# Fitting a nanobody to a PKD domain-containing protein

How can a binder cover exposed aromatic rings while also satisfying the charges around them? That is the problem posed by this site on a PKD domain-containing protein from Haloterrigena salifodinae. Its strands and adjoining loops display tyrosine, tryptophan, valine and proline among acidic and basic side chains.

The target sequence is: MFTAYSGSVSDPTTGTVITNATVEVDDPMEGALWTVEYEINDSRNRTYEIEHYMIINGTPEYRWATTLDPDENTVSERIGVPSSEQEAERHQLRIVRNETGADPTVVDSVNVTVRAE

The starting binder is a 120-residue nanobody: QVQLQESGGGSVQAGGSLRLSCVASGSISGVIRMDWYRQAPGKQRELVAGIATNGRTLYGDFVKGRFTISRDNAKNTVYLQMDSLKPEDTAVYYCAARERPSPDRLKQYWGHGTQVTVSS

This is the structural model for those sequences.
């Protein structure tokens, strides 16, 4: 008997950058693959990153980030599936805009959940 | 307030190496990661490398294993080891600290920058 898994994503908080998001679990041994489709207009003074947080006991814990390439329109990463003792793994992906002379701003986000069925 | 002091910049021939250092001081408990950025004249400021407080690192695509970021927690210092330097690596390198003072807020602190010049 094998544990089945499912993934879900929330709607983007603003939709100003994230145009679509998905999560798939084809082979649990390879984890879950989230994909975010995006549209950005960077400049010499404005760049974008996607930050990955894991939600632990309701609190977002920063894990890592990567820069968004303005010449691409998707970014993907593999994450784990829940352990045998967990009902779900919960994650948050935040789009951060960096502008010269200003503090970074979270401009969009989605929640990604992988559940054991 | 976070204060950042860079050192280690200079001139080097192509193929050479440099090690940059950034010492952080002040109210650093809210810092979630420290980064190196670079900016050449007329170019976009770009992330070179970052290291989070949990030890996880990230690198810009152009780095391709030539640079290594590391941290000495006892000294609150982050290093950038730059090997196999190319003329296109010529830029001002900036240390940055990203703070999350509350769940919904980010704040970024910048050092003054240190010049790296790579001659062909």
């Amino acid at each position: 008997m094998f544990t089945a898994y499912s993934g879900s994503v929330s709607d983007p908080t603003t939709g100003t950058v994230i145009t679509n998001a998905t999560v798939e679990v084809d082979d649990p041994m390879e984890g879950a693959l989230w994909t975010v489709e995006y549209e950005i207009n960077d400049s010499r003074n404005r760049t974008y990153e996607i930050e990955h947080y894991m939600i632990i006991n309701g609190t977002p814990e920063y894990r890592w980030a990567t820069t968004l390439d303005p010449d691409e329109n998707t970014v993907s990463e593999r994450i784990g599936v829940p352990s045998s003792e967990q009902e779900a793994e919960r994650h948050q992906l935040r789009i951060v805009r960096n502008e010269t002379g200003a503090d970074p701003t979270v401009v969009d986000s989605v929640n990604v959940t992988v559940r054991a069925e | 307030q976070v204060q950042l002091q860079e050192s280690g910049g200079g001139s080097v021939q192509a193929g050479g190496s440099l090690r940059l250092s950034c010492v952080a001081s002040g109210s650093i408990s809210g810092v979630i990661r420290m980064d190196w950025y670079r900016q050449a004249p007329g170019k976009q400021r770009e992330l070179v490398a970052g290291i989070a407080t949990n030890g996880r690192t990230l690198y810009g695509d152009f780095v391709k294993g030539r640079f290594t970021i590391s941290r000495d927690n006892a000294k609150n210092t982050v290093y950038l080891q730059m090997d196999s330097l190319k003329p296109e690596d010529t830029a001002v390198y900036y240390c940055a600290a990203r703070e999350r003072p509350s769940p919904d807020r980010l704040k970024q602190y910048w050092g003054h920058g240190t010049q790296v010049t790579v001659s062909s």

All structures and binding changes here come from a computational model that assesses predicted interfaces, and none is measured. Residues are numbered sequentially along each chain, without an antibody numbering scheme, and the nanobody's binding loops are called CDR1, CDR2 and CDR3. Each step mutates the running best, which at first is the starting design.

## Step 1: Q108S

Binder Gln108 lies in CDR3. Its contacts are unknown, because the starting design cannot be placed reliably on the target.

Following Q108S, the binder is predicted to bind less tightly. Its placement remains uncertain, so no contact explains the loss, and Gln108 stays.

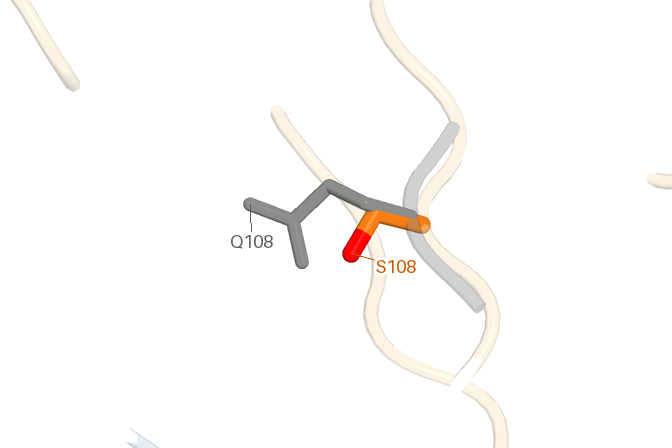
Q108S, with the old binder laid onto the new pose, the old side chain gray and the new one orange; target residues, blue in close-ups, are too distant to appear. Only one of the repeated predictions is pictured each time, with dashes for its possible hydrogen bonds; the text follows the consensus of the predictions, so the two can differ.

## Step 2: A52I

Binder Ala52, in CDR2, offers only a methyl group and has no known partner.

The computed consequence of A52I for complex formation is a large gain. The binder now adopts a well-defined pose, with Ile52 against target Tyr62 and Trp64. The larger, branched side chain probably covers aromatic surface that alanine cannot reach. A52I is carried forward.

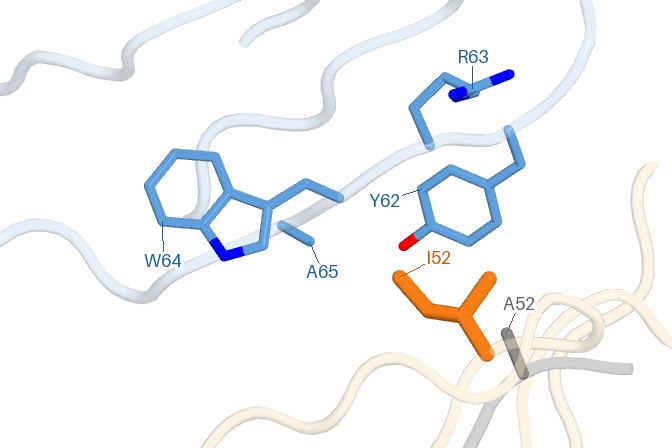
A52I beside target Tyr62, Arg63, Trp64 and Ala65.

## Step 3: R98Y

Binder Arg98, in CDR3, forms salt bridges with target Glu49 and Glu51, hydrogen-bonds to target Asn98 and rests on target Pro104.

R98Y is expected to weaken the complex greatly, and no reliable pose remains. Tyrosine can pack and hydrogen-bond, but it lacks the positive charge that likely anchors this loop to the glutamates. Arg98 stays.

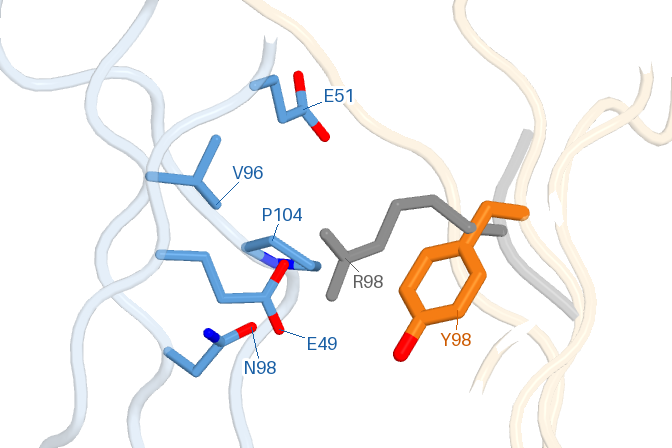
R98Y overlaid on the earlier pose, with target Glu49, Glu51, Asn98 and Pro104.

## Step 4: R100F

Binder Arg100, also in CDR3, leans on target Tyr53 and sits near the like charge of target Arg94.

The modelled interaction of the R100F variant loses strength against the running best. Phe100 touches target Tyr53, Pro60 and Arg94 without the charge repulsion, so the contacts do not explain the loss. Perhaps the rigid ring fits awkwardly. The mutation is dropped.

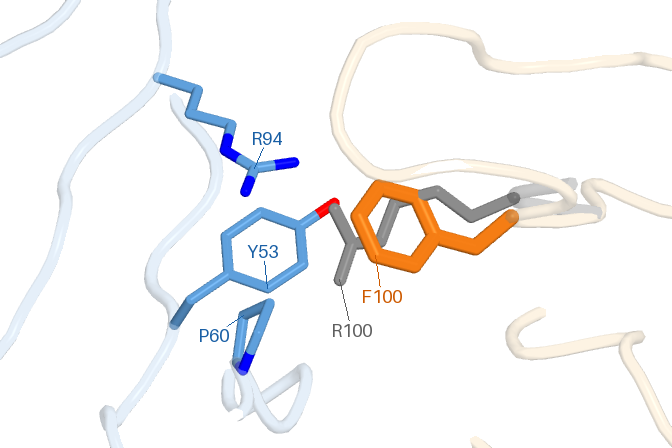
R100F among target Tyr53, Pro60 and Arg94.

## Step 5: I32V, I52T and N54I

Binder Ile32, in CDR1, touches target Tyr62. In CDR2, Ile52 covers target Tyr62 and Trp64, while Asn54 hydrogen-bonds to the backbone of target Arg63.

Swap in these mutations and the nanobody ends up a far weaker predicted binder, with no dependable pose. Valine shortens a nonpolar side chain, threonine brings a hydroxyl to the rings, and isoleucine removes a hydrogen-bonding amide. Any of these could contribute, and none is kept.

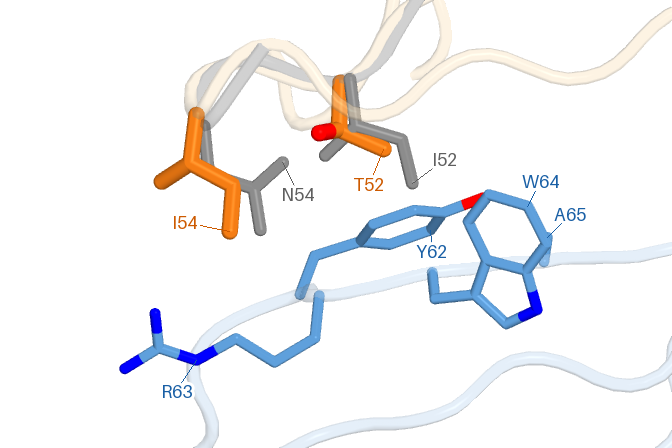
I52T and N54I near target Tyr62, Arg63, Trp64 and Ala65.

## Step 6: R98L, R100W and Q108S

In CDR3, binder Arg98 pairs with target Glu49 and Glu51, and Arg100 meets target Tyr53. Binder Gln108 makes a backbone hydrogen bond to target Asp103 and lies against target Pro104.

Following these mutations, the binder is predicted to bind much less tightly, and its placement becomes uncertain. Losing the Arg98 salt bridges is a plausible cause, given step 3, but the effects cannot be separated. The set is discarded.

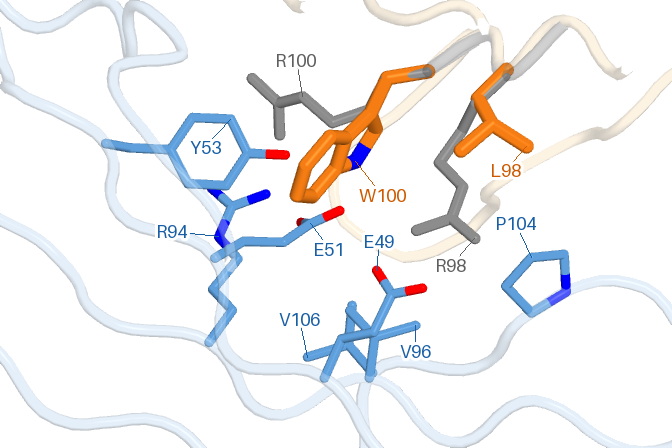
R98L and R100W overlaid on the earlier pose, with target Glu49, Glu51, Tyr53 and Arg94.

## Step 7: R33Q, R56N and L106A

Binder Arg33, in CDR1, pairs with target Glu49 and both hydrogen-bonds to and lies against target Tyr62. Arg56, in CDR2, rests on target Trp64 and forms a salt bridge with target Glu77. Leu106, in CDR3, covers target Val96, Pro104 and Val106.

For complex formation, the computed result is a large loss, with no clear pose. Removing positive charges and nonpolar bulk together probably loosens several parts of the interface. The running best is unchanged.

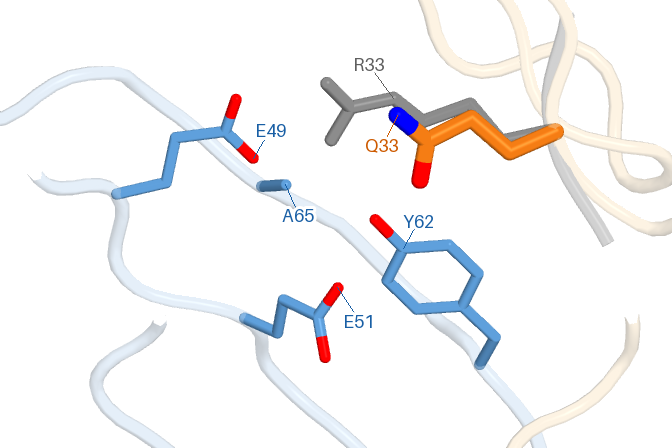
R33Q overlaid on the earlier pose, with target Glu49, Glu51, Tyr62 and Ala65.

## Step 8: Q108Y

Binder Gln108 sits against the target loop that carries Asp103 and Pro104.

Q108Y is expected to weaken the complex sharply, and the model no longer settles on a pose. A backbone hydrogen bond needs no particular side chain, but it does need close approach, which a bulky ring may prevent. Gln108 stays.

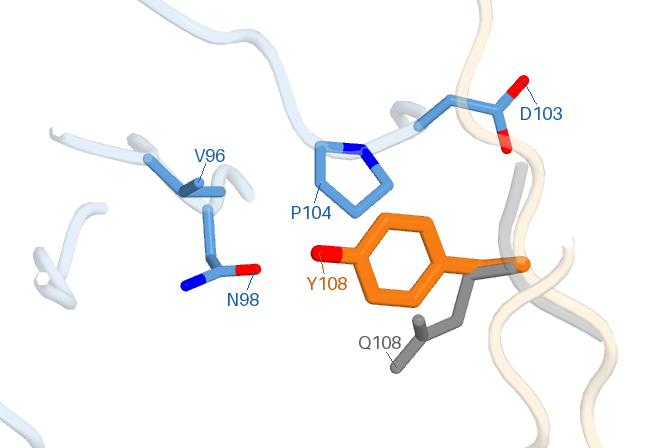
Q108Y overlaid on the earlier pose, with target Val96, Asn98, Asp103 and Pro104.

## Step 9: R56I

Binder Arg56 lies on target Trp64 while its charged tip reaches target Glu77.

The predicted interaction of the R56I variant loses much of its strength, and the pose is uncertain. Isoleucine offers nonpolar surface but neither charge nor comparable reach, which suggests that packing alone is insufficient here. Arg56 is retained.

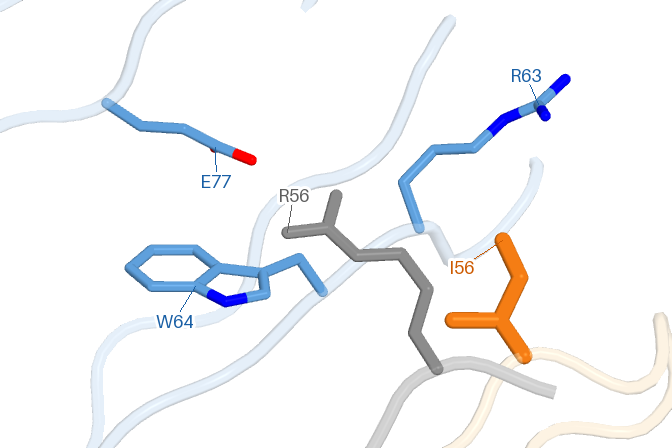
R56I beside target Arg63, Trp64 and Glu77.

## Step 10: L58Y

Binder Leu58, in CDR2, makes a nonpolar contact with target Ala65.

Swap in L58Y and the modelled binder ends up far weaker, without a trustworthy placement. The space over this target strand may be too tight for tyrosine's long, rigid side chain. Leu58 stays.

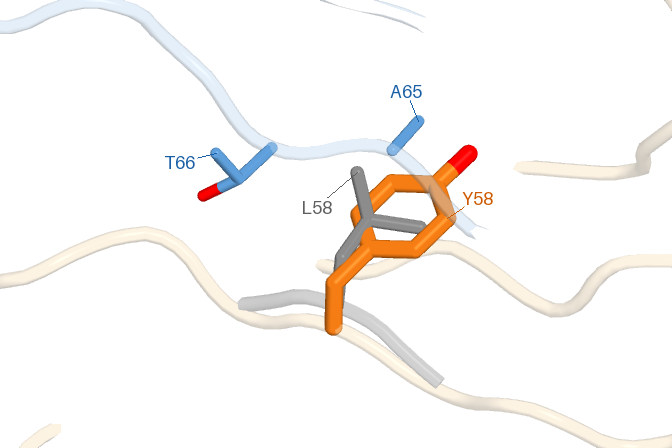
L58Y overlaid on the earlier pose, with target Ala65 and Thr66.

## Step 11: L106V

Binder Leu106 spans the nonpolar patch formed by target Val96, Pro104 and Val106.

Following L106V, the binder is predicted to bind far less tightly. The new valine reaches target Val96 and Pro104 but misses target Val106. Binder Arg98 also loses touch with target Pro104, and binder Arg100 leaves target Tyr53 and Arg94. Leucine's extra length therefore seems to help seat much of CDR3, and it is retained.

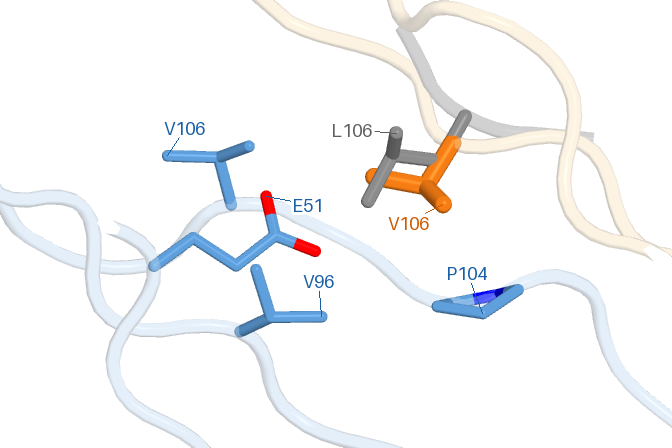
L106V with target Glu51, Val96, Pro104 and Val106.

## Step 12: R100I

Binder Arg100 still touches target Tyr53, close to the positive charge of target Arg94.

The computed effect of R100I on complex formation is a gain. Ile100 nestles against target Tyr53 and Tyr62. Relief of repulsion may help, but phenylalanine also removes the charge and fares worse, so the compact aliphatic shape probably matters too. R100I joins A52I in the running best.

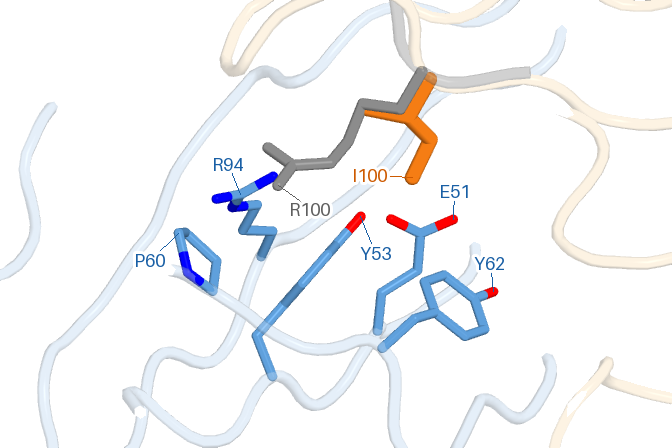
R100I among target Tyr53, Pro60, Tyr62 and Arg94.

## Step 13: N54S

Binder Asn54 hydrogen-bonds to the main chain of target Arg63.

N54S is expected to weaken the complex. Ser54 makes no lasting contact with the target. Although its hydroxyl can form hydrogen bonds, the side chain is probably too short to make this one. Asn54 stays.

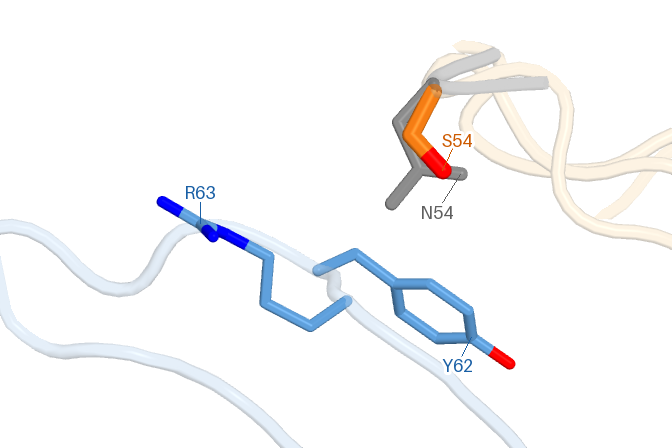
N54S beside target Tyr62 and Arg63.

## Step 14: I52A, I100L and Q108D

Binder Ile52 covers target Tyr62 and Trp64, Ile100 meets target Tyr53 and Tyr62, and Gln108 engages target Asp103 and Pro104.

This variant's modelled interaction loses considerable strength against the running best and has no settled pose. Reversing step 2 is a likely cause, and the new aspartate may also repel target Asp103. The role of I100L cannot be isolated, and the set is dropped.

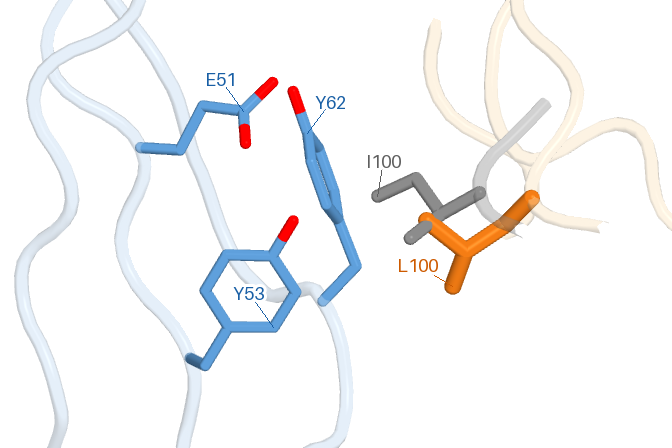
I100L overlaid on the earlier pose, with target Glu51, Tyr53 and Tyr62.

## Step 15: I100L, P101V and Q108S

Within CDR3, binder Ile100 touches target Tyr53 and Tyr62, Pro101 has no persistent target partner, and Gln108 meets target Asp103 and Pro104.

Swap in these mutations and the nanobody ends up a stronger predicted binder. Leu100 touches only target Tyr53, Val101 makes no lasting contact, and Ser108 preserves glutamine's backbone hydrogen bond and packing. Elsewhere, binder Leu58 regains contact with target Ala65, and binder Pro103 settles on target Pro60.

Replacing proline may let the loop reseat, but no single mutation can take the credit, and Q108S alone was unfavorable in the starting design. All three are carried forward.

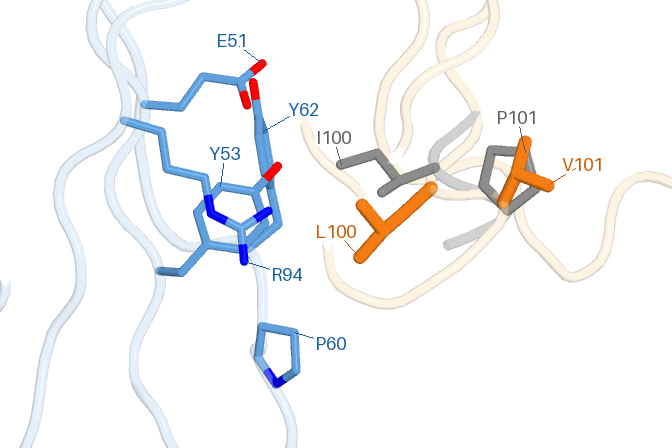
I100L and P101V near target Tyr53, Pro60, Tyr62 and Arg94.

## Step 16: I52M

Binder Ile52 rests on the rings of target Tyr62 and Trp64.

Following I52M, the binder is predicted to bind less tightly. Met52 keeps those partners and reaches target Ala65, while binder Leu58 loses its contact there. The longer, more flexible methionine may displace its neighbor and cost more to hold still. Ile52 stays.

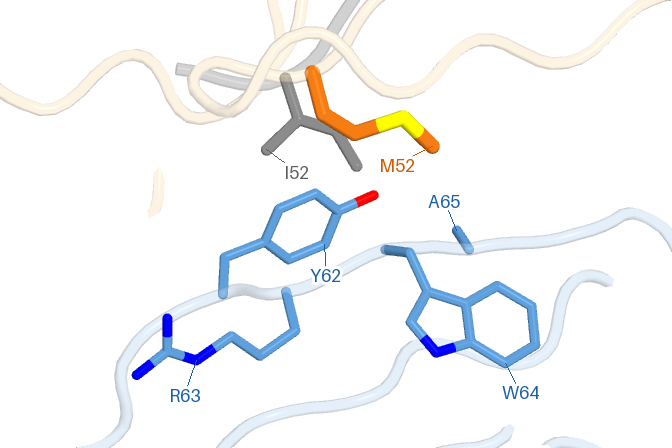
I52M with target Tyr62, Arg63, Trp64 and Ala65.

## Step 17: N54G

Binder Asn54 still links CDR2 to the backbone of target Arg63.

The computed consequence of N54G for complex formation is a large loss. Gly54 has no stable target contact, and binder Leu58 slips off target Ala65. Like serine, glycine forfeits the hydrogen bond, and its flexibility may further unsettle the loop. Asn54 is retained.

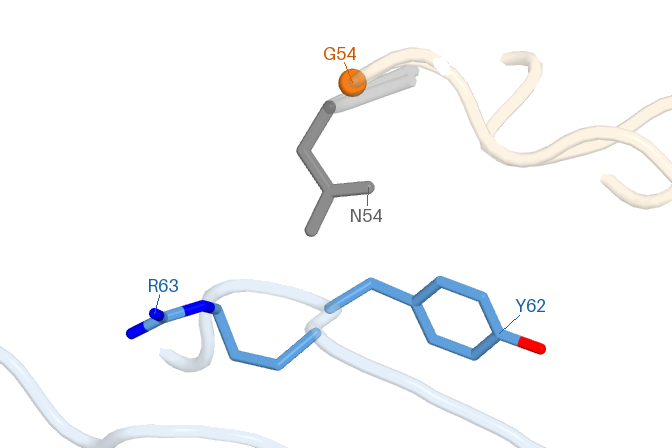
N54G beside target Tyr62 and Arg63.

## What this target wants from a binder

The best design overall comes from step 15. It differs from the start by A52I, R100L, P101V and Q108S, and is predicted to bind far better, through a well-defined interface.

Its sequence is: QVQLQESGGGSVQAGGSLRLSCVASGSISGVIRMDWYRQAPGKQRELVAGIITNGRTLYGDFVKGRFTISRDNAKNTVYLQMDSLKPEDTAVYYCAARELVSPDRLKSYWGHGTQVTVSS

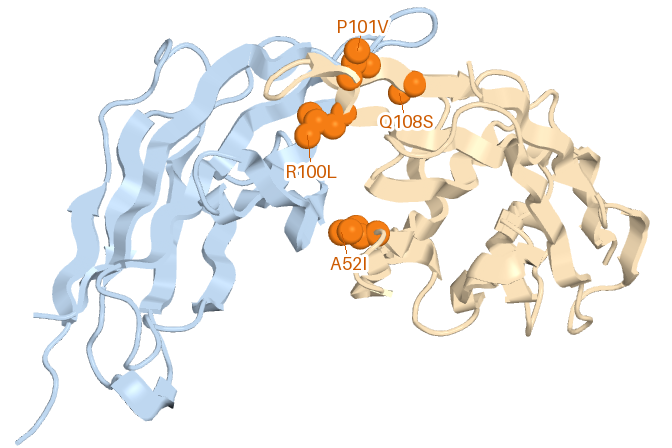
The final complex, with the target pale blue, the binder pale orange and the side chains that differ from the start as orange spheres.

On the target's nonpolar surfaces, the predictions favor medium-sized, branched aliphatic side chains. Binder position 52 does best with isoleucine over target Tyr62 and Trp64, and position 100 suits isoleucine against target Tyr53, or leucine alongside the other final CDR3 mutations. Leucine is preferred at binder position 58, facing target Ala65, and at 106, facing target Val96 and Pro104.

Around that packing, the predictions favor long, positive side chains opposite the acids: binder Arg98 for target Glu49 and Glu51, and binder Arg56 for target Glu77. Binder Arg33 and Lys107 also form salt bridges, with target Glu49 and Asp103 respectively, although neither is tested alone. Binder Asn54 supplies an amide that reaches the target backbone.

The predictions argue against aromatic replacements at binder positions 58, 98, 100 and 108, against shortening Asn54 or Leu106, and against removing the charge of Arg56 or Arg98. Extra contact alone does not ensure a predicted gain, as Phe100 and Met52 show, so choose each side chain for its reach, shape and charge.